# Mutational analysis of a minibinder against holo-[acyl-carrier-protein] synthase

The target is holo-[acyl-carrier-protein] synthase from Metamycoplasmataceae: MYNLKMIGVDLTKISRFKNKSEKFAKRILSHEEFEKWEINKDHSFLATRWAIKEAIYKADNNFFEFSKINVKKDNYYWFQNFYISVSHEGDLIIAFVIKKEKNESQN

The starting minibinder is: GDEELEREYLEAIDELFDIVEEAVRRETEGESEEVREELLEIVRELRIADKNLARELFRQLREDPDDEWREFLREEVEAGREAREALEEALNQ

Predicted starting complex, target first:
Amino acid sequence: MYNLKMIGVDLTKISRFKNKSEKFAKRILSHEEFEKWEINKDHSFLATRWAIKEAIYKADNNFFEFSKINVKKDNYYWFQNFYISVSHEGDLIIAFVIKKEKNESQN
Amino acid sequence: GDEELEREYLEAIDELFDIVEEAVRRETEGESEEVREELLEIVRELRIADKNLARELFRQLREDPDDEWREFLREEVEAGREAREALEEALNQ
């Protein structure tokens, strides 16, 4: 049986995030993310973080305050114990999230 | 007001998930009742999660009214209705 509380998926349009104010961005972005965004106000960056955080919330409802979620990106996106995958095609972006919290991982 | 937009948002979620449940029922006609009910329970949990997120987004709007945020949430209502129409059309094929 799947536990979909561990999985979240979100789809959004990148163009919806064009020309958004700093106030709008601060509702979605952590302080660290905001500092990165404000350099060039890249709407794709903003759209990606919105999609990821919606997916995180669907995987774990405790994460309802998006500005407190600081999504890291090295080779991959990550936050705490979430695996995060992002794909986009043209104007569409999809974020897929899996929470790694299993009893076995505690060992 | 914003209370009416919140009702529209929650209603759009409910309308979409009603069609999603219908899709699951049709796509699982050949499966055991146990499989079908597990999938329907998953869909119901997703509906609850989406509605709870919506309520949080509108709480933020009430705490700090903002036309840009309000319009973004209105766009979500229209996107949800478009998704419902697309799924409903697919089911009728």

All structures and effects on binding described here are computational predictions, not measurements.

## Helices 2 and 3 against target R16, W50 and K58

The first design, D50E/L53M/E76Q, leaves predicted binding about the same, so the starting binder remains the current lead. On helix 2, E50 keeps the salt bridge to target K58 but approaches the like-charged target D10, while M53 retains target Y57 and F66 and loses E54. On helix 3, Q76 gives up both a salt bridge to target R16 and a potential repulsion from target E54, changes that may offset each other.

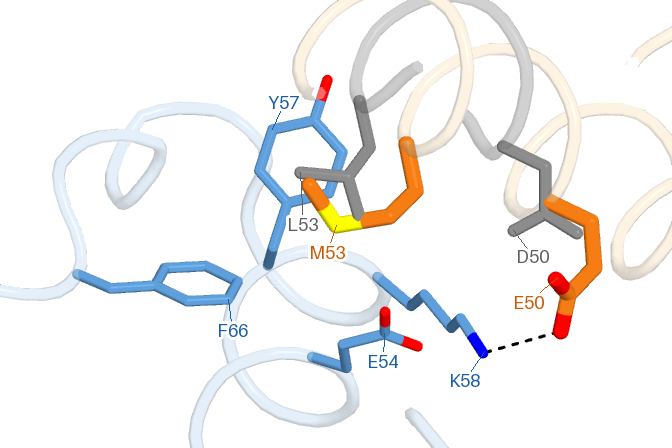
Binder mutations L53M and D50E are shown with old side chains in gray, new ones in orange, and target E54, Y57, K58 and F66 in blue. Only one of the repeated predictions is pictured each time, with dashes for its possible hydrogen bonds; some don't hold up in repeat predictions, and the text doesn't count them.

The predicted effect of L53A/L61F/E76H is neutral. The small A53 exchanges target E54 and F66 for K58 while staying against Y57, F61 finds no stable partner, and H76 touches target R16 without a salt bridge. New contacts from binder A49, E56 and Q60 may compensate.

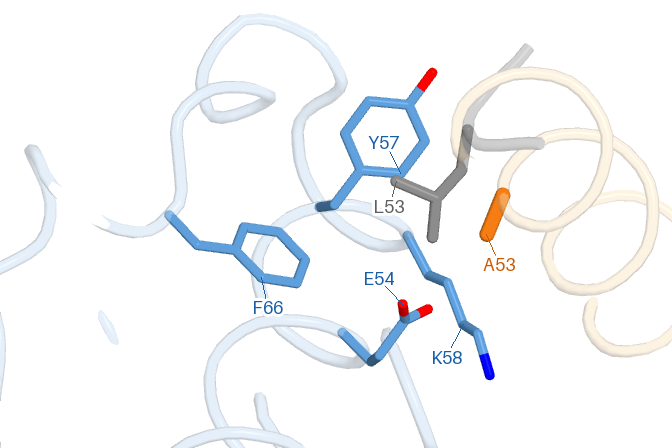
Mutation L53A is shown with target E54, Y57, K58 and F66.

A49L/D50M makes no appreciable difference to predicted binding. Where alanine only grazes the target, L49 reaches N61 and forms a backbone hydrogen bond with Y57. M50 lies against target K58 without the salt bridge, suggesting that this charge pair is dispensable.

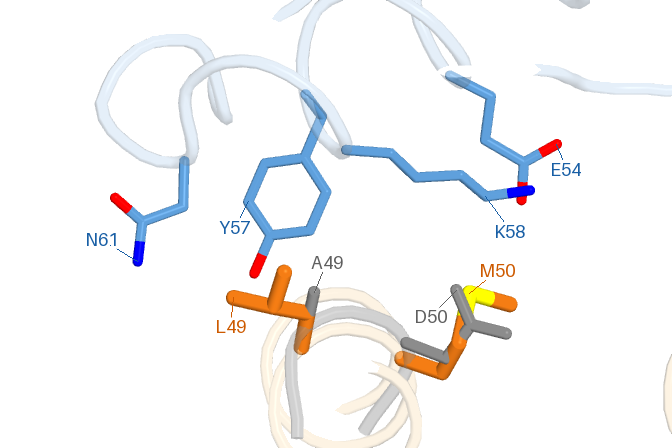
Mutations A49L and D50M appear beside target E54, Y57, K58 and N61.

L53I/D66E/E75K is a far poorer predicted binder than the current lead. The branched I53 keeps only target Y57, whereas E66, in the binder loop, preserves the contacts with target K23 and R27. K75 loses the salt bridge to target R16. Repulsion between lysine and arginine is a plausible cause, although a cost from I53 cannot be excluded.

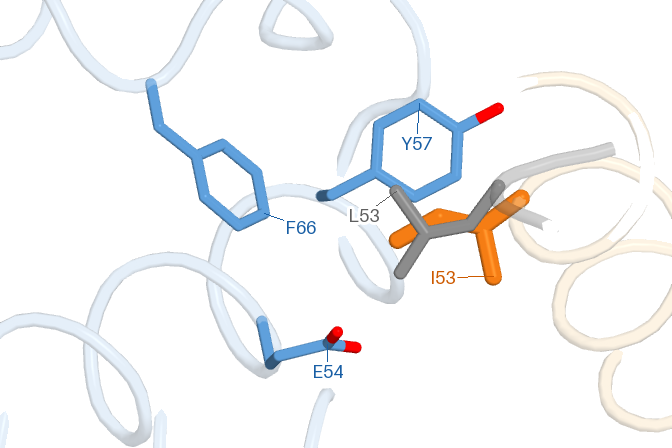
Mutation L53I is drawn with target E54, Y57 and F66.

With I42L/D66E/E75G, predicted binding matches that of the current lead. L42 rests on target L4 as isoleucine does, and E66 again keeps its partners. Glycine removes the salt bridge from position 75 to target R16, so losing that bridge is unlikely by itself to explain the previous design.

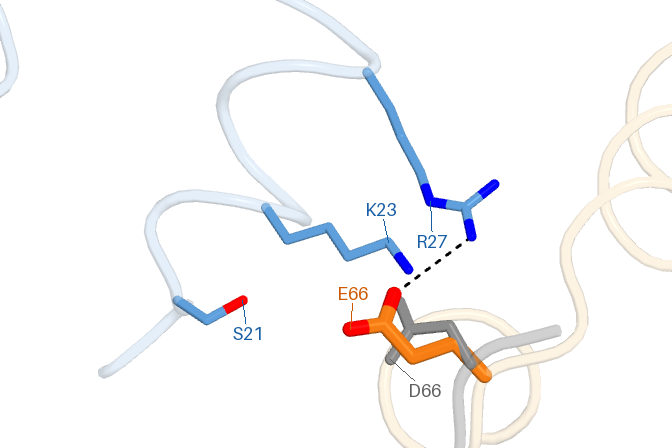
Mutation D66E is shown near target S21, K23 and R27.

The single mutation W69M on helix 3 is neutral in the prediction. Methionine covers target F24, R27 and W50 as tryptophan does, while surrounding contacts shift, including loss of the salt bridge from binder D64 to target K23. A flexible hydrophobic side chain apparently suffices on this largely aromatic patch.

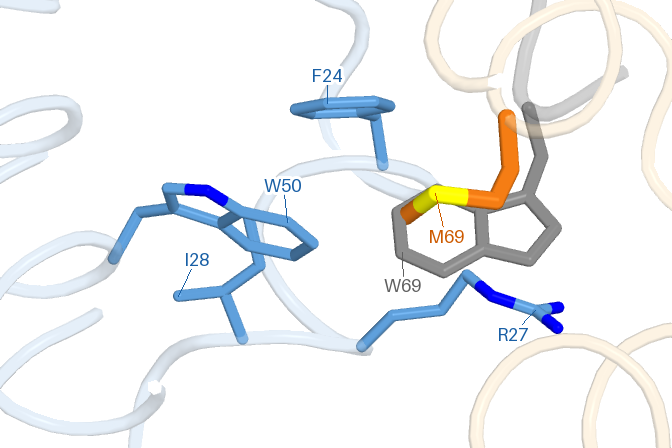
Mutation W69M appears among target F24, R27, I28 and W50.

For E75F/E76F the predicted effect is negative. Neither position retains its salt bridge to target R16: F75 lies against the arginine and F76 hardly reaches it. The cost may come from removing both acids, from adding bulky rings, or from the combination.

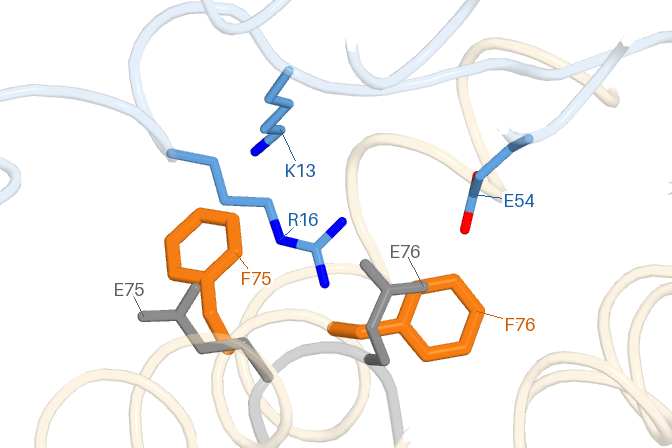
Mutations E75F and E76F are drawn with target K13, R16 and E54.

D50S/N52G is a better predicted binder and becomes the current lead. S50 gives up the salt bridge to target K58, and position 52 only brushes target Y57 before and after. Elsewhere, binder A49 settles against target K58 and binder E82 gains a salt bridge to target K13. Smaller side chains may let the helices seat differently, but neither mutation can be credited alone.

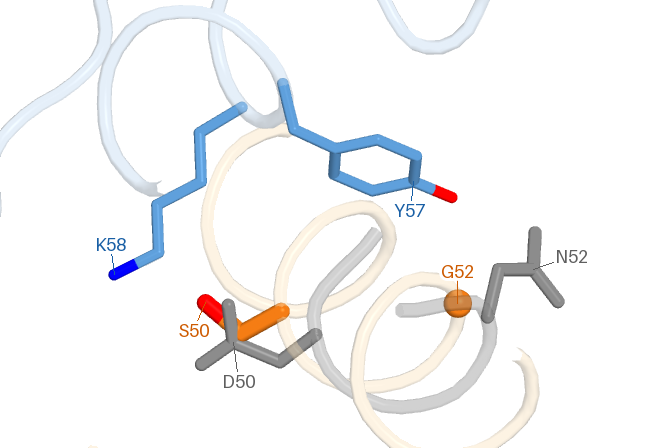
Mutations D50S and N52G are shown beside target Y57 and K58.

## The binder loop, its flanking helices and the target's N-terminus

Added to the current lead, E45Q/D66N leaves predicted binding essentially unchanged. Q45 loses a marginal contact with target L4 and K5, and the uncharged N66 loses the salt bridge to target R27. These losses may be balanced by a hydrogen bond from binder Q60 to the backbone of target F64 and a contact between binder W69 and target I28.

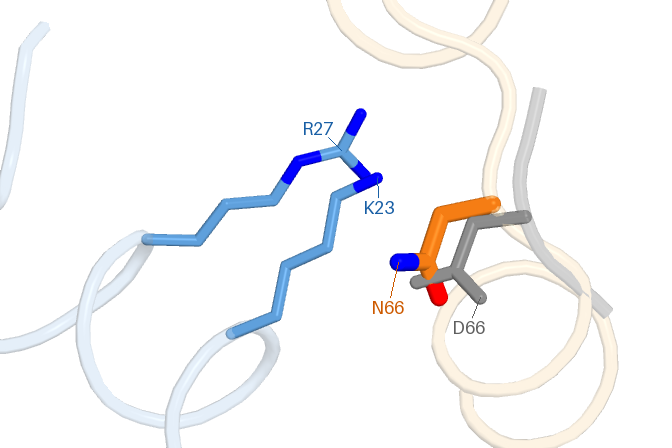
Mutation D66N appears with target K23 and R27.

A23E/E68D/W69F yields a poorer predicted binder. Position 23 on helix 1 stays clear of the target, and F69 keeps the partners of tryptophan. The shorter D68 still hydrogen bonds to target S21 but no longer packs against it or K20. The salt bridges from binder D64 to target R27 and from binder E82 to target K13 also disappear. Reduced reach at the start of helix 3 may be responsible, though the mutations are not separated.

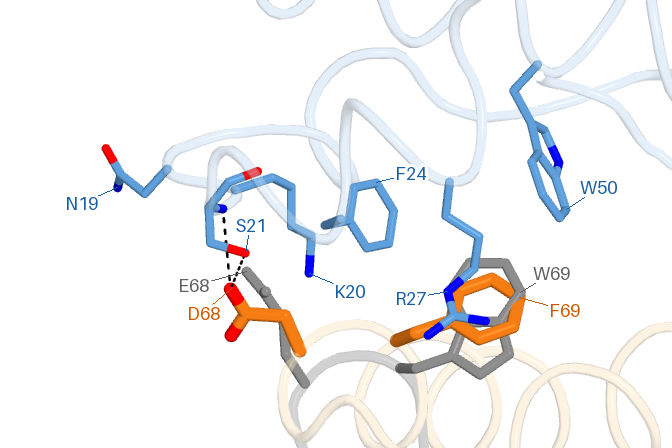
Mutations E68D and W69F are drawn with target K20, S21, F24, R27 and W50.

The predicted effect of Y9W/E38A/E45N is positive, and all three mutations pass into the current lead. Position 9 on helix 1 has no lasting target contact with either side chain. On helix 2, A38 now skims target L4, and N45 stays at the margin of target L4 and K5. These contacts do not explain the gain.

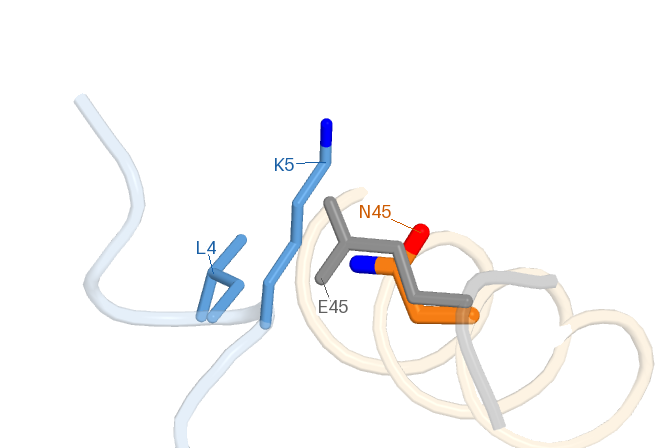
Mutation E45N is shown beside target L4 and K5.

On its own, D66E is neither a better nor a poorer predicted binder. The longer acid keeps the salt bridge to target R27 and adds contact with target K23, to no evident benefit. Its neutrality here further suggests that it is not the source of the loss in L53I/D66E/E75K.

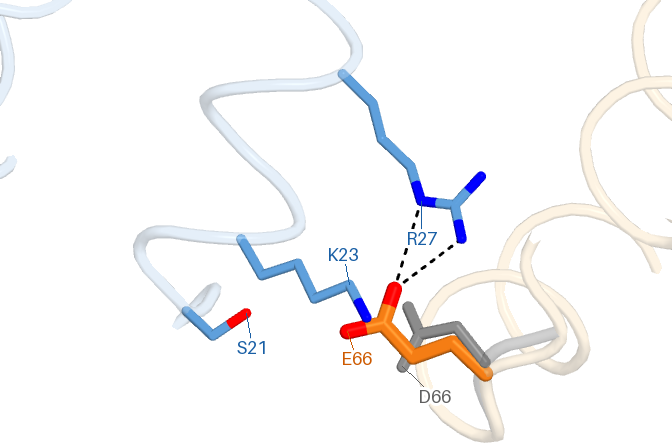
Mutation D66E appears with target S21, K23 and R27.

A38E/Q60E has no clear predicted effect. The restored E38 grazes target L4 just as alanine does, and E60 turns a glancing contact with target R27 into a salt bridge. That arginine already pairs with acids in the binder loop, so another may add little.

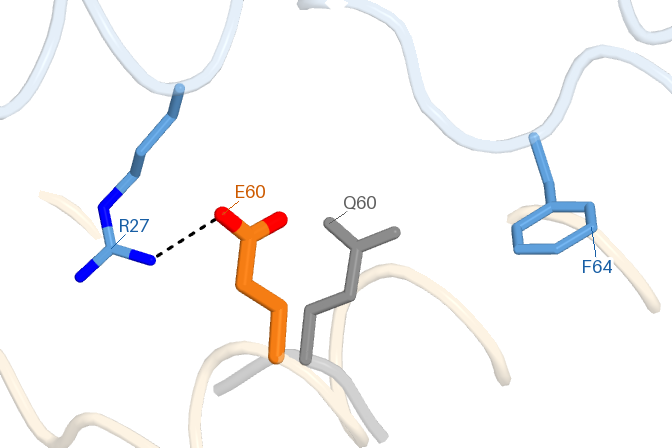
Mutation Q60E is drawn with target R27 and F64.

## The helical faces opposite target Y57, K13 and L4

L53K makes the current lead a poorer predicted binder. Lysine still lies along target E54 and Y57, but it loses F66 and forms no salt bridge with E54; the contacts of binder E76 also shift. Because the earlier design containing A53 loses target F66 without penalty, placing a charge in this partly aromatic site is the likelier cost.

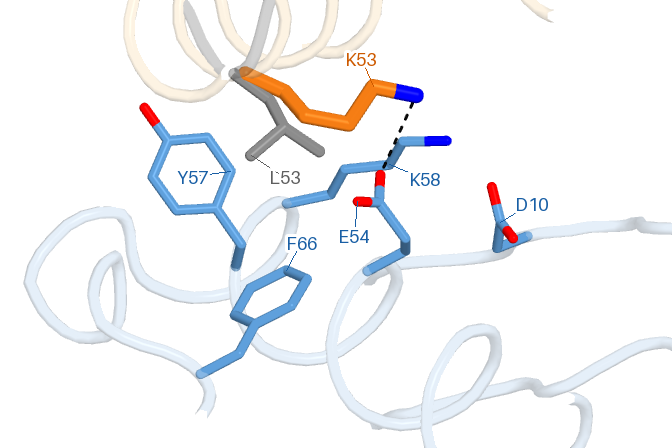
Mutation L53K is shown among target D10, E54, Y57, K58 and F66.

A79L gives a better predicted binder and is adopted as the current lead. Alanine at this helix 3 position makes no stable contact, whereas leucine reaches target K13 and R16. Binder E76 stops packing against R16 but keeps its salt bridge. The gain probably arises because the long aliphatic stems of lysine and arginine offer a nonpolar surface that leucine can cover.

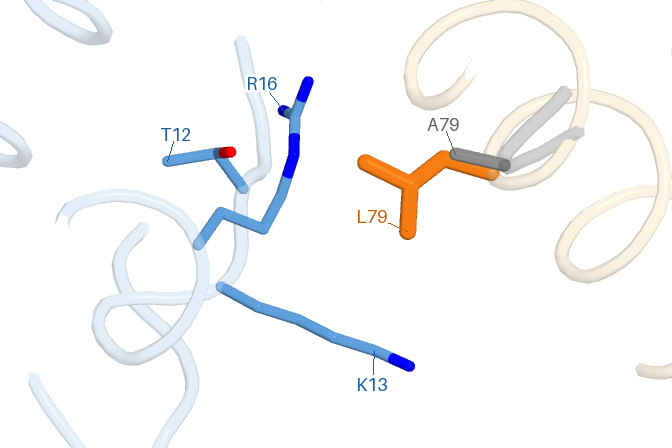
Mutation A79L appears beside target T12, K13 and R16.

For A49L/E76F the predicted effect is strongly negative. L49 keeps target K58 and adds N61, while F76 forfeits the salt bridge to target R16 and scarcely meets it. Earlier designs tolerate L49, Q76 and H76, but both designs containing F76 fare worse. This points to the bulky ring more than the lost charge, although E76F is never tested alone.

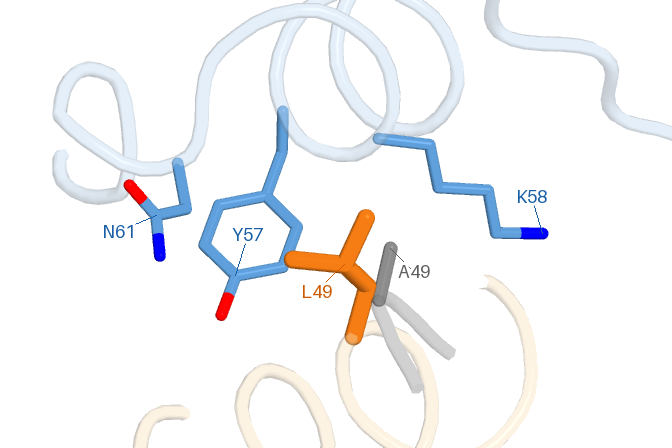
Mutation A49L is drawn with target Y57, K58 and N61.

V35I/E41Q leaves predicted binding level with the current lead and is not retained. Position 35 on helix 2 remains off the interface. Q41 rests on target L4 as glutamate does, consistent with a contact that needs no charge.

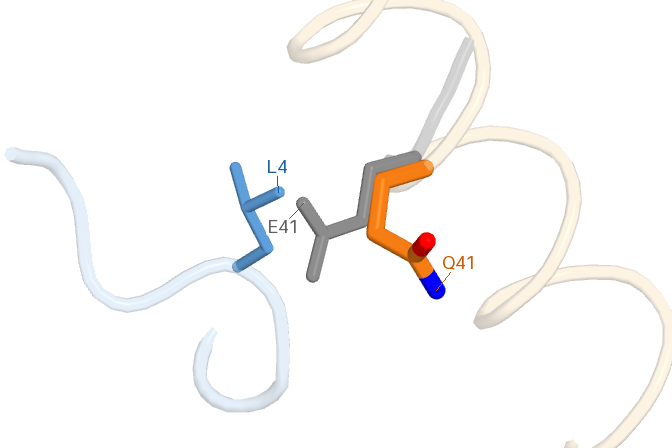
Mutation E41Q is shown next to target L4.

## The interface as a whole

The best design carries Y9W/E38A/E45N/D50S/N52G/A79L and is a far better predicted binder than the start, with a confidently modelled interface.

Its sequence is: GDEELEREWLEAIDELFDIVEEAVRRETEGESEEVREALLEIVRNLRIASKGLARELFRQLREDPDDEWREFLREEVELGREAREALEEALNQ

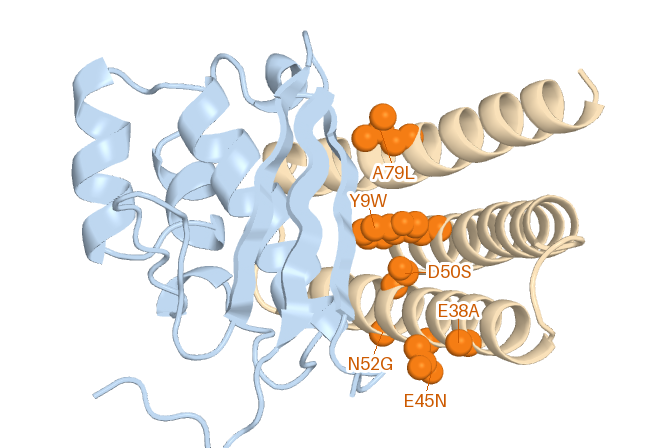
The final complex is shown with the target in pale blue, the binder in pale orange, and side chains that differ from the start as orange spheres.

The predictions favor a hydrophobic center bordered by acidic residues. Binder L57, W69 and F72 cover the aromatic region formed by target F17, F24 and W50, and binder L53 meets target Y57 and F66. Methionine can serve at position 69, and position 53 accepts methionine or alanine in combined designs; L57 and F72 are never varied, so their importance is inferred from contacts alone.

Around this center, the favored design pairs binder D64 with target K23 and R27, binder E68 with target S21, binder E75 and E76 with target R16, and binder E82 with target K13. Leucine at position 79 is the only gain traced to a single mutation, while small residues at positions 50 and 52 are favored together. An extra salt bridge to target R27 brings no evident benefit. The predictions disfavor lysine at position 53 and, less certainly because the mutations occur in combination, isoleucine at 53 with lysine at 75, phenylalanine at 76, and smaller side chains at both 68 and 69.